Side-chain replacements in a nanobody directed at a DNA glycosylase domain

The target was the H2TH DNA-binding domain of a DNA glycosylase/AP lyase family protein from Actinomycetota. Its site combined a largely nonpolar helical surface, flanked by charged side chains, with a glycine-rich stretch whose backbone was open to hydrogen bonding. The binder was a 116-residue nanobody, numbered here sequentially and not by an antibody scheme. Every structure and binding outcome below was predicted by computer, not measured.

Target sequence: MDQARLAGVGNLIADEALWKAGLDPRRPASSLTTAETRRLHRHLRAVVSDLLERGGSHLGDLLAARVPGGRCPRDGEPLARDQVGGRTTWWCPRHQR

Starting nanobody: EVQLVESGGGQVETGGSLRLSCQASGSLSSLWIVAWFRQRPGKEREFVATIYILDGITTYGSSVKGRFTISRDNAKSTVYLQMNSLKPEDTAVYYCYANDPRGESWGQGTQVTVSS

Predicted starting complex, target first:
């Protein structure tokens, strides 16, 4: 991954992991069940391995949809976009609970 | 916003060891991962090691596996990179990186120089 792509990859990691895990980024960590936490861990490892550690051949399933008018690749739902914890965050309001 | 401060860099001979420290401004438990990257002269930043704070799993780049160990001390809010059997090609600026759902942070970097 070139240096320009490495800058900002953390936003991709957060958005991808939460999207794959079906978790609303606005939920506090203390609200996650044991099952939800295990699911997040599994997807986080896969996303980090692909995007950060190996430079991924693709920049994730959600990346291309993170644009004005973009839609969830799973559901076709328009993606929500807002500031969450001071960071621009994209999520699918249908399946991310 | 977490702040990251690296320390422990310096000059060492081939075959030597160094331990890098990365101190976070808040609790490590608020983070998802902490990782080390390095930038060798004239090269792009490359992955070195990751520790997954949530479950304690560690991963390594192929060029350092078996020689480097990433670890943490939660009480000191610090992540370490133990570098053994150092080679001249390990000469680089080493950067600490952290990520959580609110953002990412990079440290300022610490220079490691391995002389022949």
């Amino acid at each position: 991954m070139d240096q320009a792509r490495l800058a900002g990859v953390g936003n991709l990691i957060a958005d991808e992991a939460l999207w794959k895990a079906g978790l609303d980024p606005r939920r506090p960590a203390s609200s996650l069940t044991t099952a939800e936490t295990r699911r997040l861990h599994r997807h986080l490892r896969a996303v980090v391995s692909d995007l950060l550690e190996r430079g991924g051949s693709h920049l994730g399933d959600l990346l291309a949809a993170r644009v004005p008018g973009g839609r969830c690749p799973r559901d076709g739902e328009p993606l929500a976009r807002d500031q969450v914890g001071g960071r621009t965050t994209w999520w699918c309001p249908r399946h991310q609970r | 916003e977490v702040q990251l401060v690296e320390s422990g860099g310096g000059q060492v001979e081939t075959g030597g060891s160094l331990r890098l420290s990365c101190q976070a401004s808040g609790s490590l438990s608020s983070l998802w991962i902490v990782a080390w990257f390095r930038q060798r002269p004239g090269k792009e930043r490359e992955f070195v090691a990751t520790i997954y704070i949530l479950d304690g799993i560690t991963t390594y780049g192929s060029s350092v596996k078996g020689r480097f160990t990433i670890s943490r001390d939660n009480a000191k809010s610090t992540v370490y990179l133990q570098m053994n059997s150092l080679k001249p090609e390990d000469t680089a600026v080493y950067y600490c990186y952290a990520n959580d759902p609110r953002g990412e942070s990079w440290g300022q970097g610490t220079q490691v120089t391995v002389s022949s």

In the starting model, the binder's CDR1 and CDR2 loops, helped by the framework, covered the target helix running from Leu40 to Glu53, while CDR3 reached target Gly8 and Gly10. Each trial modified the best design so far, called the parent.

Trial 1 combined W32K+T50N+T59Q, and the variant was expected to be a much weaker binder. In the parent, Trp32 of CDR1 lay against target Ala14, Leu18, Leu40 and Leu44, while Thr50 and Thr59 of CDR2 hydrogen-bonded to target Glu53. The variant had no reliable pose, so its contacts were unknown. A charged lysine would suit that nonpolar patch poorly, although the longer amides might also have missed Glu53.

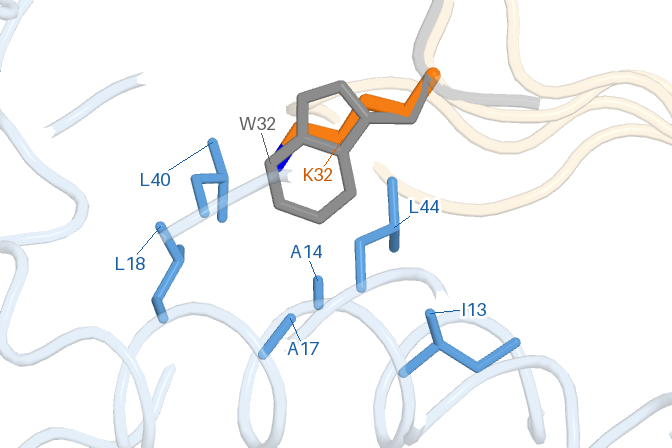
W32K overlaid on the parent's pose near target Ala14, Leu18, Leu40 and Leu44, with the old side chain gray, the new one orange and target residues blue. In every panel, a dashed line is a polar contact in that particular model; the text counts only contacts that most of the models share.

In trial 2, E104Q alone sharply weakened predicted binding. Glu104 of CDR3 had rested on target Gly8 and Gly10 and hydrogen-bonded to their backbone, whereas the glutamine variant could not be placed with confidence. An amide keeps the reach of a carboxylate but exchanges one acceptor oxygen for a donor group, which may have upset the bonding pattern in this particular parent.

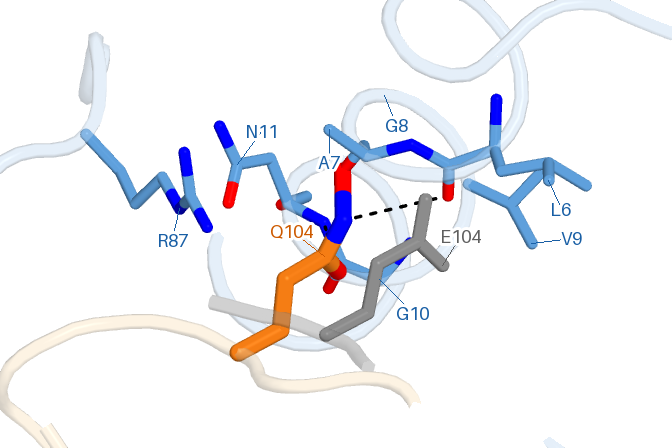
E104Q beside target Gly8, Val9, Gly10 and Asn11.

Trial 3, Y52R+Y97W+D100N, was expected to yield a far weaker binder. The binder's Tyr52, in CDR2, had lain across target Leu44, Arg45 and Val48 and hydrogen-bonded to Glu53. In CDR3, Tyr97 had met target Leu52, and Asp100 only grazed target Ala14. No dependable pose emerged. Arginine may have been repelled by the target's Arg45, or tryptophan may have crowded Leu52, but the effects could not be separated.

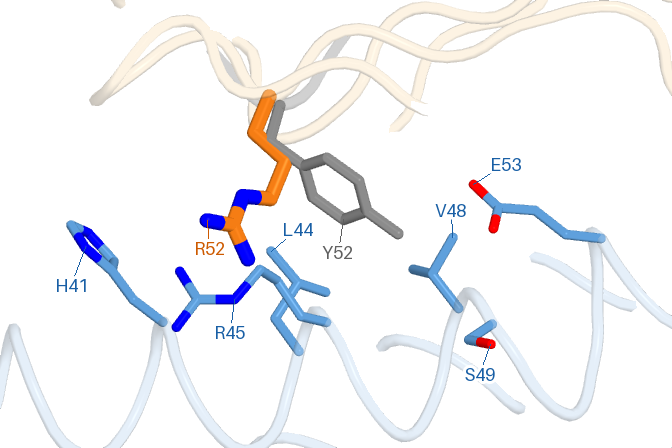
Y52R overlaid on the parent's pose near target Leu44, Arg45, Val48 and Glu53.

With Y52H+Y97L+R102N in trial 4, predicted binding again fell steeply. Both tyrosines gave way to smaller residues, and Arg102 of CDR3, which had leaned on target Gly85, was shortened and made neutral. The variant's position was uncertain, but reduced coverage of the helix and the Gly85 loop was a plausible cause.

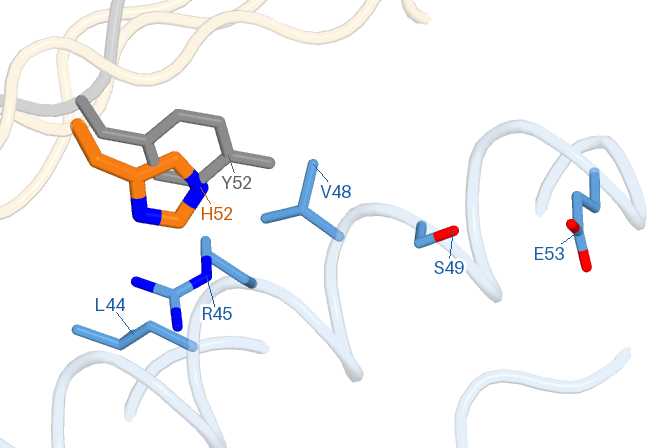
Y52H with target Leu44, Arg45, Val48 and Glu53.

Trial 5 made the single replacement Y52F, giving what was expected to be a much weaker binder. Phenylalanine kept the ring that had covered target Leu44, Arg45 and Val48 but lacked the hydroxyl that had reached Glu53. No trustworthy pose was found. The ring alone thus seemed insufficient, perhaps because a polar tip suited the charged border of this patch.

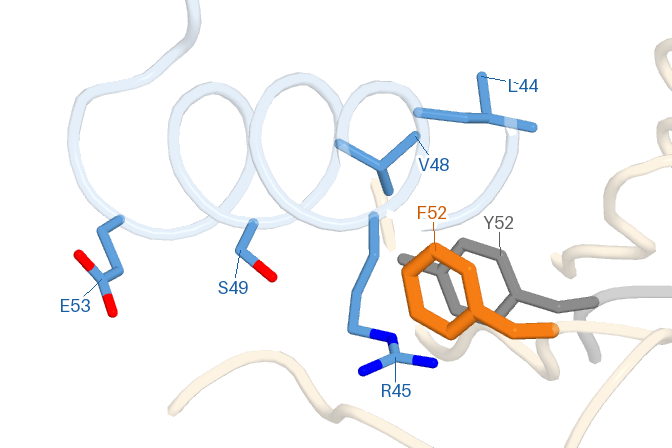
Y52F with target Leu44, Arg45, Val48 and Glu53.

The variant of trial 6, I33L+D55E+P101Y, was also predicted to bind far more weakly. Ile33 of CDR1 had touched target Val48, Asp55 of CDR2 had formed a salt bridge with target Arg45, and Pro101 of CDR3 had brushed target Ala14, Leu18 and Arg87. The first two replacements preserved chemistry while altering shape, and the third added a large ring close to the target. Crowding was possible, but the uncertain pose left the cause open.

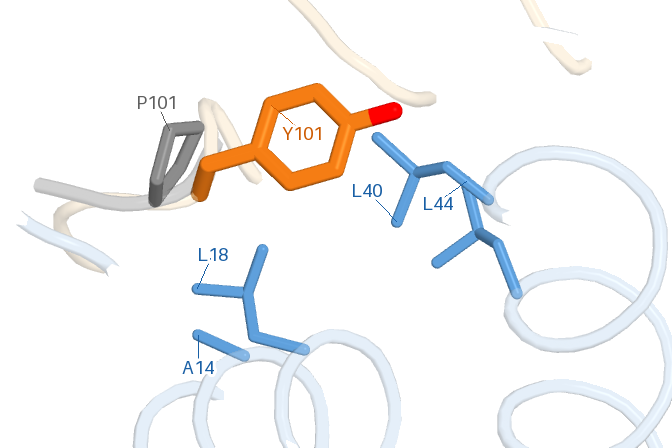
P101Y overlaid on the parent's pose near target Ala14, Leu18, Leu40 and Leu44.

Trial 7 introduced E104F, and a much weaker binder was expected. Phenylalanine has no side-chain group able to take over the hydrogen bonds of Glu104 to target Gly8 and Gly10. Although the variant lacked a clear pose, its ring would presumably have covered polar backbone without offering it a partner.

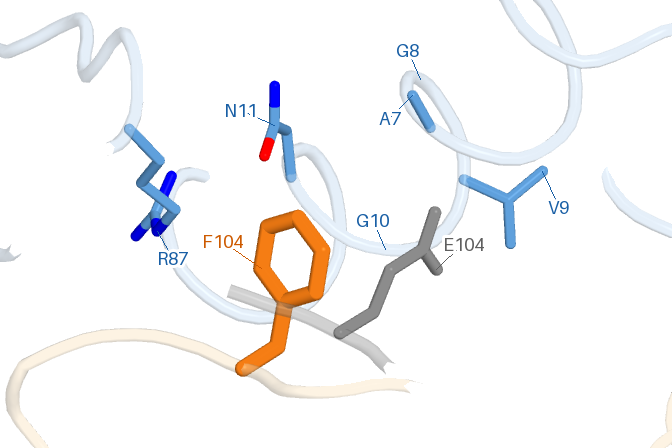
E104F beside target Gly8, Val9, Gly10 and Asn11.

In trial 8, Y52H+D55L+P101Y brought a large drop in predicted binding. Leucine could not maintain the salt bridge from binder Asp55 to target Arg45, histidine offered less reach along the helix than Tyr52, and tyrosine added bulk where Pro101 had made only light contact. With no settled pose, any of these could have been responsible.

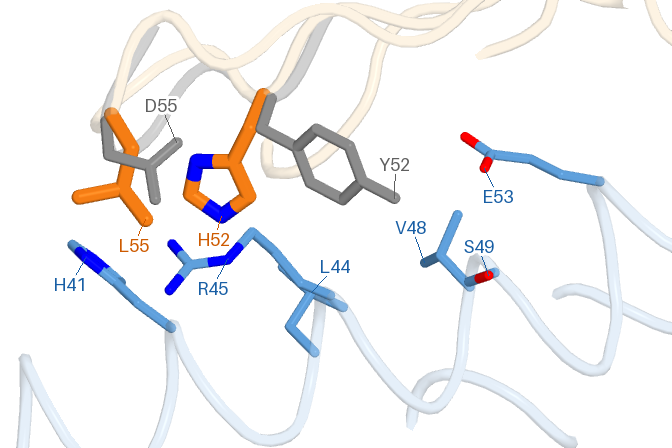
Y52H and D55L overlaid on the parent's pose near target His41, Arg45, Val48 and Glu53.

Trial 9, I33V+I57Q+G103Y, was expected to give a weaker binder. Valine shortened the side chain that had met target Val48, and glutamine put a polar group where Ile57 of CDR2 had rested on target Arg45. Tyrosine probably restricted CDR3 at Gly103, which had just skimmed target Arg87. The pose was again doubtful, so poorer packing and an altered loop were both candidates.

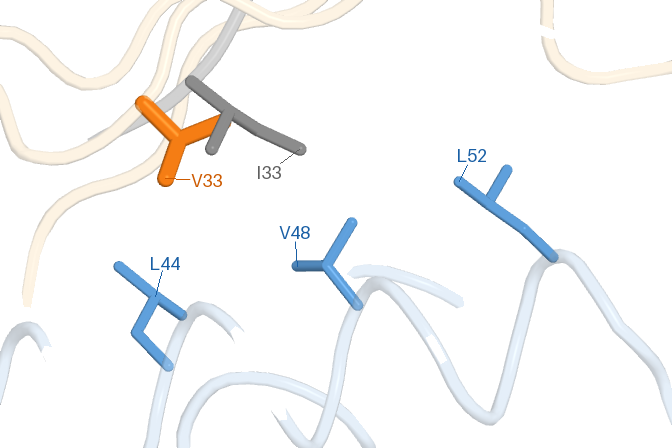
I33V facing target Leu44, Val48 and Leu52.

I33F, in trial 10, left predicted binding about the same. The phenylalanine retained the contact with target Val48 and extended to Ile13 and Leu44. Elsewhere, however, binder Trp32 lost target Leu18, Thr50 lost its hydrogen bond to Glu53, and Tyr97 lost Leu52. The larger side chain apparently won contacts at its neighbors' expense, and the parent was kept.

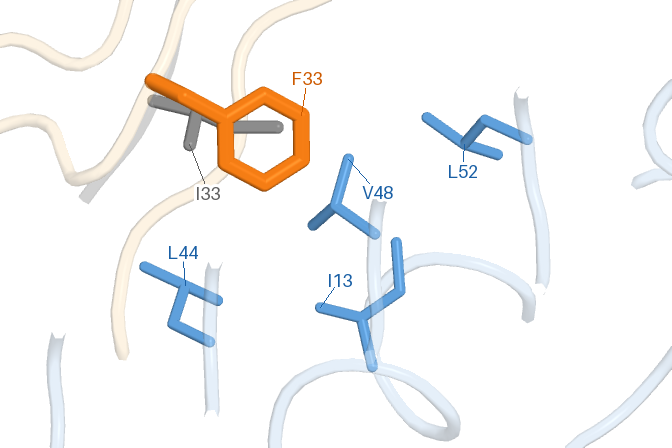
I33F among target Ile13, Leu44, Val48 and Leu52.

Trial 11 tested R102G, which was expected to make a far weaker binder. Glycine removed the side chain that had lain against target Gly85, and the variant had no convincing pose. The loss may have reflected that missing contact, the extra flexibility that glycine gives a loop, or both.

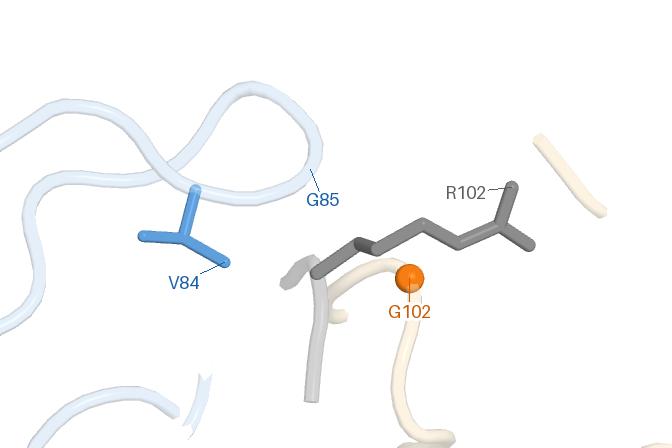
R102G next to target Val84 and Gly85.

For Y52F+I57F+Y97Q in trial 12, the prediction was a weaker binder. The binder lost its Tyr52 hydroxyl near target Glu53, gained a ring where Ile57 had met target Arg45, and offered a polar amide in place of the ring against target Leu52. The decline was milder than with Y52F alone, but without a reliable pose the contacts could not explain why.

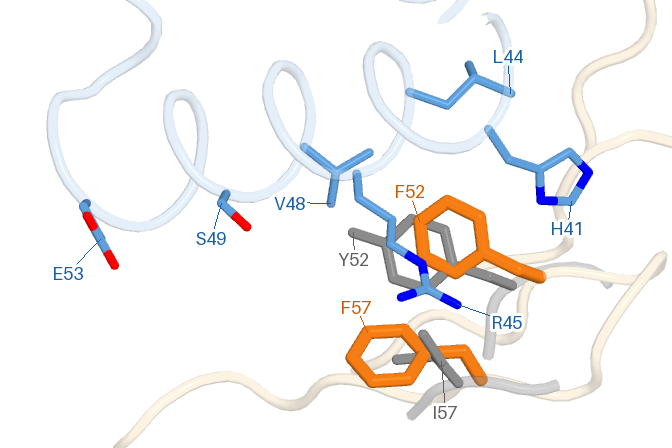
Y52F and I57F with target His41, Arg45, Val48 and Glu53.

Trial 13 made the replacement E104S, and predicted binding became much weaker. Serine can form hydrogen bonds, but it was probably too short to reach the backbone of target Gly8 and Gly10 as glutamate had done. The variant could not be positioned with any certainty. Polarity by itself did not appear to be enough here.

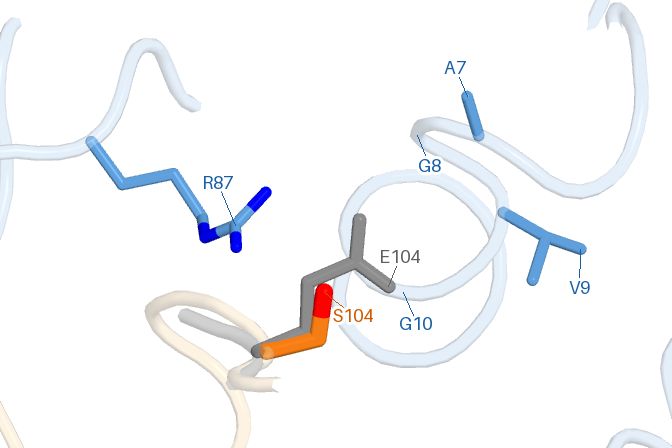
E104S overlaid on the parent's pose near target Gly8, Val9 and Gly10.

In trial 14, N99L produced what was expected to be a much stronger binder. Asn99 of CDR3 had touched target Gly10 and hydrogen-bonded to its backbone. Leucine gave up that bond but stayed against Gly10 and also reached target Ile13. Burying nonpolar surface there was probably worth more than a hydrogen bond that water could equally supply. Elsewhere, binder Leu54 gained contact with target Thr37, and Tyr52 drew away from target Leu44. This variant became the parent.

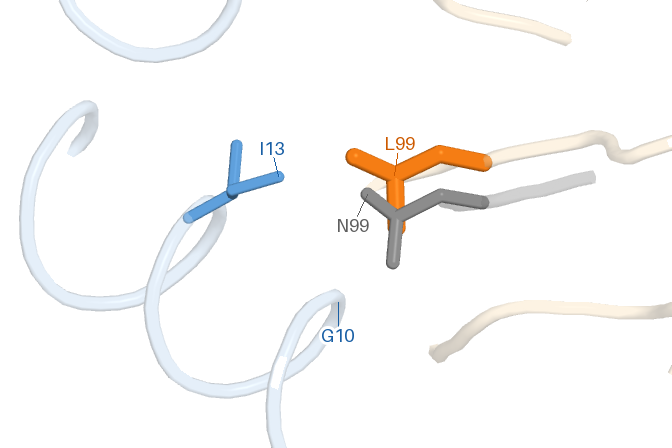
N99L against target Gly10 and Ile13.

Trial 15 added I33E+Y52W+R102Y to the new parent, and the result was expected to be a far weaker binder. Glutamate placed a charge where Ile33 had touched the nonpolar target Val48. Tryptophan enlarged Tyr52, which now lay on target His41, Arg45 and Val48, and tyrosine displaced the arginine beside target Gly85. No credible pose resulted. Burial of the charge was a likely cost, though not one tested separately.

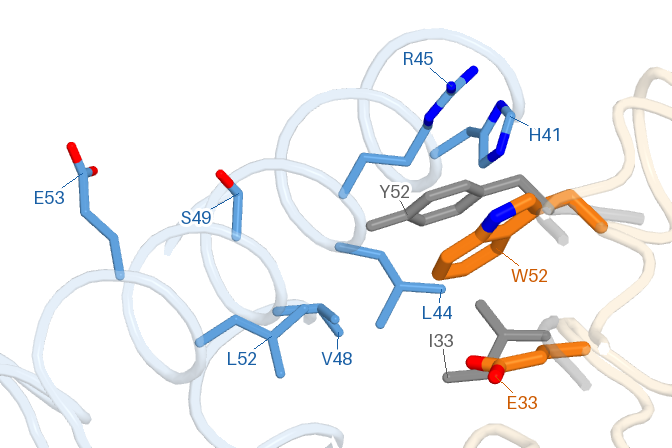
Y52W and I33E with target His41, Arg45, Val48 and Leu52.

With S30R+P101A+E104Q in trial 16, a stronger binder was expected. Position 30 of CDR1 made no lasting target contact as either serine or arginine. Ala101 kept the backbone hydrogen bond to target Arg87 that Pro101 had made in the current parent. Glu104 had by now bonded only to the backbone of target Gly10, whereas Gln104 also bonded to that of Leu6 and Ala7, plausibly because an amide can donate to carbonyl oxygens. Framework Glu44 also came against target Asp2.

No single replacement could be credited, and all three were carried forward. Since E104Q had been strongly unfavorable in trial 2, its effect seemed to depend on its surroundings, perhaps on Leu99 or Ala101 in the same loop.

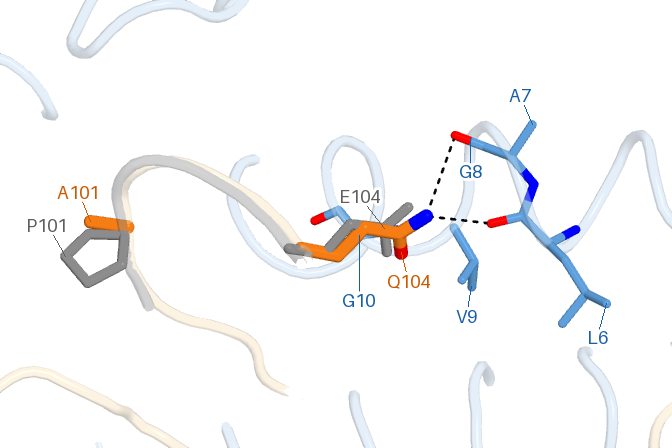
E104Q and P101A with target Leu6, Ala7, Gly8, Val9 and Gly10.

Trial 17, T59V, was expected to give a weaker binder. Valine resembles threonine in shape but has a methyl in place of the hydroxyl. The hydrogen bond to target Glu53 disappeared, probably the main cost, and Val59 found no persistent partner. Other contacts shifted as well. Binder Ile33 left target Val48, Phe47 took over from Phe37 at target Leu52, Glu44 moved from target Asp2 to Gln3, and Tyr52 regained target Leu44.

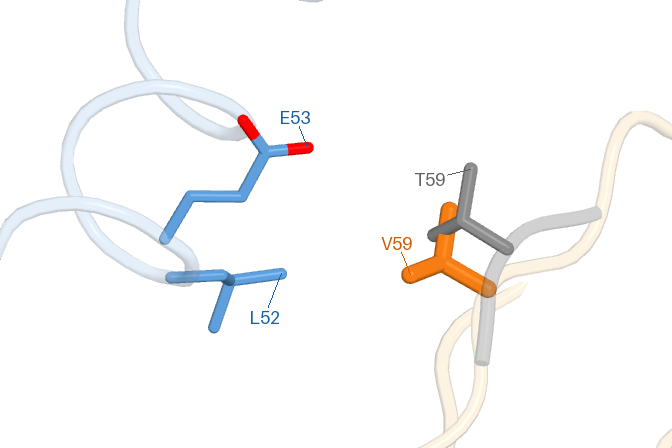
T59V near target Leu52 and Glu53.

In trial 18, Y52L greatly weakened predicted binding. The parent's tyrosine had spanned target His41, Arg45 and Val48, whereas the leucine variant had no well-defined pose. Tyr52 no longer showed its hydrogen bond to Glu53 in this parent, so the loss of its long, flat shape probably mattered. Together with Y52F, this suggested that nonpolar character alone did not satisfy the position.

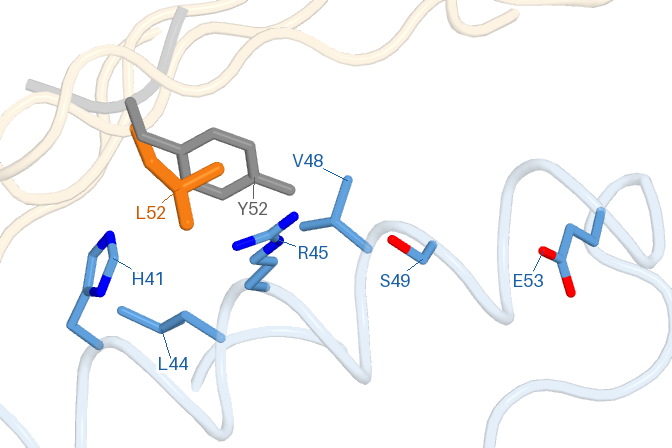
Y52L with target His41, Arg45, Val48 and Glu53.

The best design overall came from trial 16 and carried S30R+N99L+P101A+E104Q. It was expected to be a much stronger binder than the starting nanobody, although its modelled interface was only moderately certain.

Final nanobody: EVQLVESGGGQVETGGSLRLSCQASGSLSRLWIVAWFRQRPGKEREFVATIYILDGITTYGSSVKGRFTISRDNAKSTVYLQMNSLKPEDTAVYYCYALDARGQSWGQGTQVTVSS

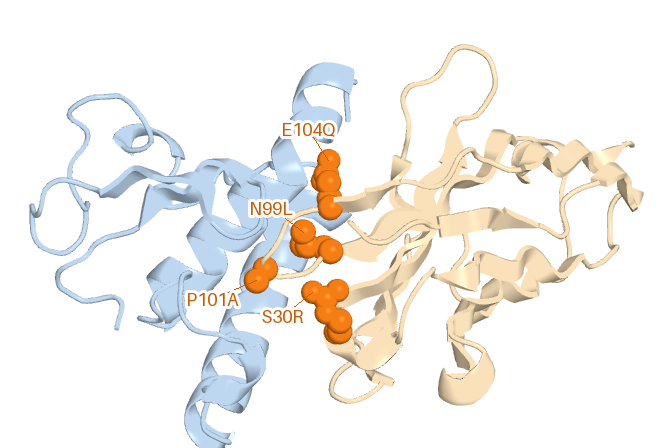
The final complex, with the target pale blue, the binder pale orange and side chains that differ from the start shown as orange spheres.

The predictions favored nonpolar coverage of the target's helices. The best-supported gain was binder Leu99 against target Gly10 and Ile13. Binder Trp32 covered target Ala14, Leu18, Leu40 and Leu44, Ile33 met Val48, and Phe37 and Tyr97 shared Leu52, although these contacts were less directly tested. Tyrosine was preferred at binder position 52, across target His41, Arg45 and Val48, since every variant that replaced it fared worse.

Around this core, the models favored well-placed polar groups. Binder Thr50 and Thr59 offered hydroxyls to target Glu53, and Asp55 ended up hydrogen-bonded to target His41 instead of paired with Arg45. Arg102 lay against target Gly85 and bonded to its backbone. Position 104 called for a long polar side chain facing the target backbone from Leu6 to Gly10, glutamate in the starting loop and glutamine in the final one. The predictions argued against removing the side chain at binder position 102, losing the hydroxyl at 52 or 59, or putting a short or aromatic residue at 104. Less directly, they argued against charges at 32 and 33, where the target's surface was nonpolar.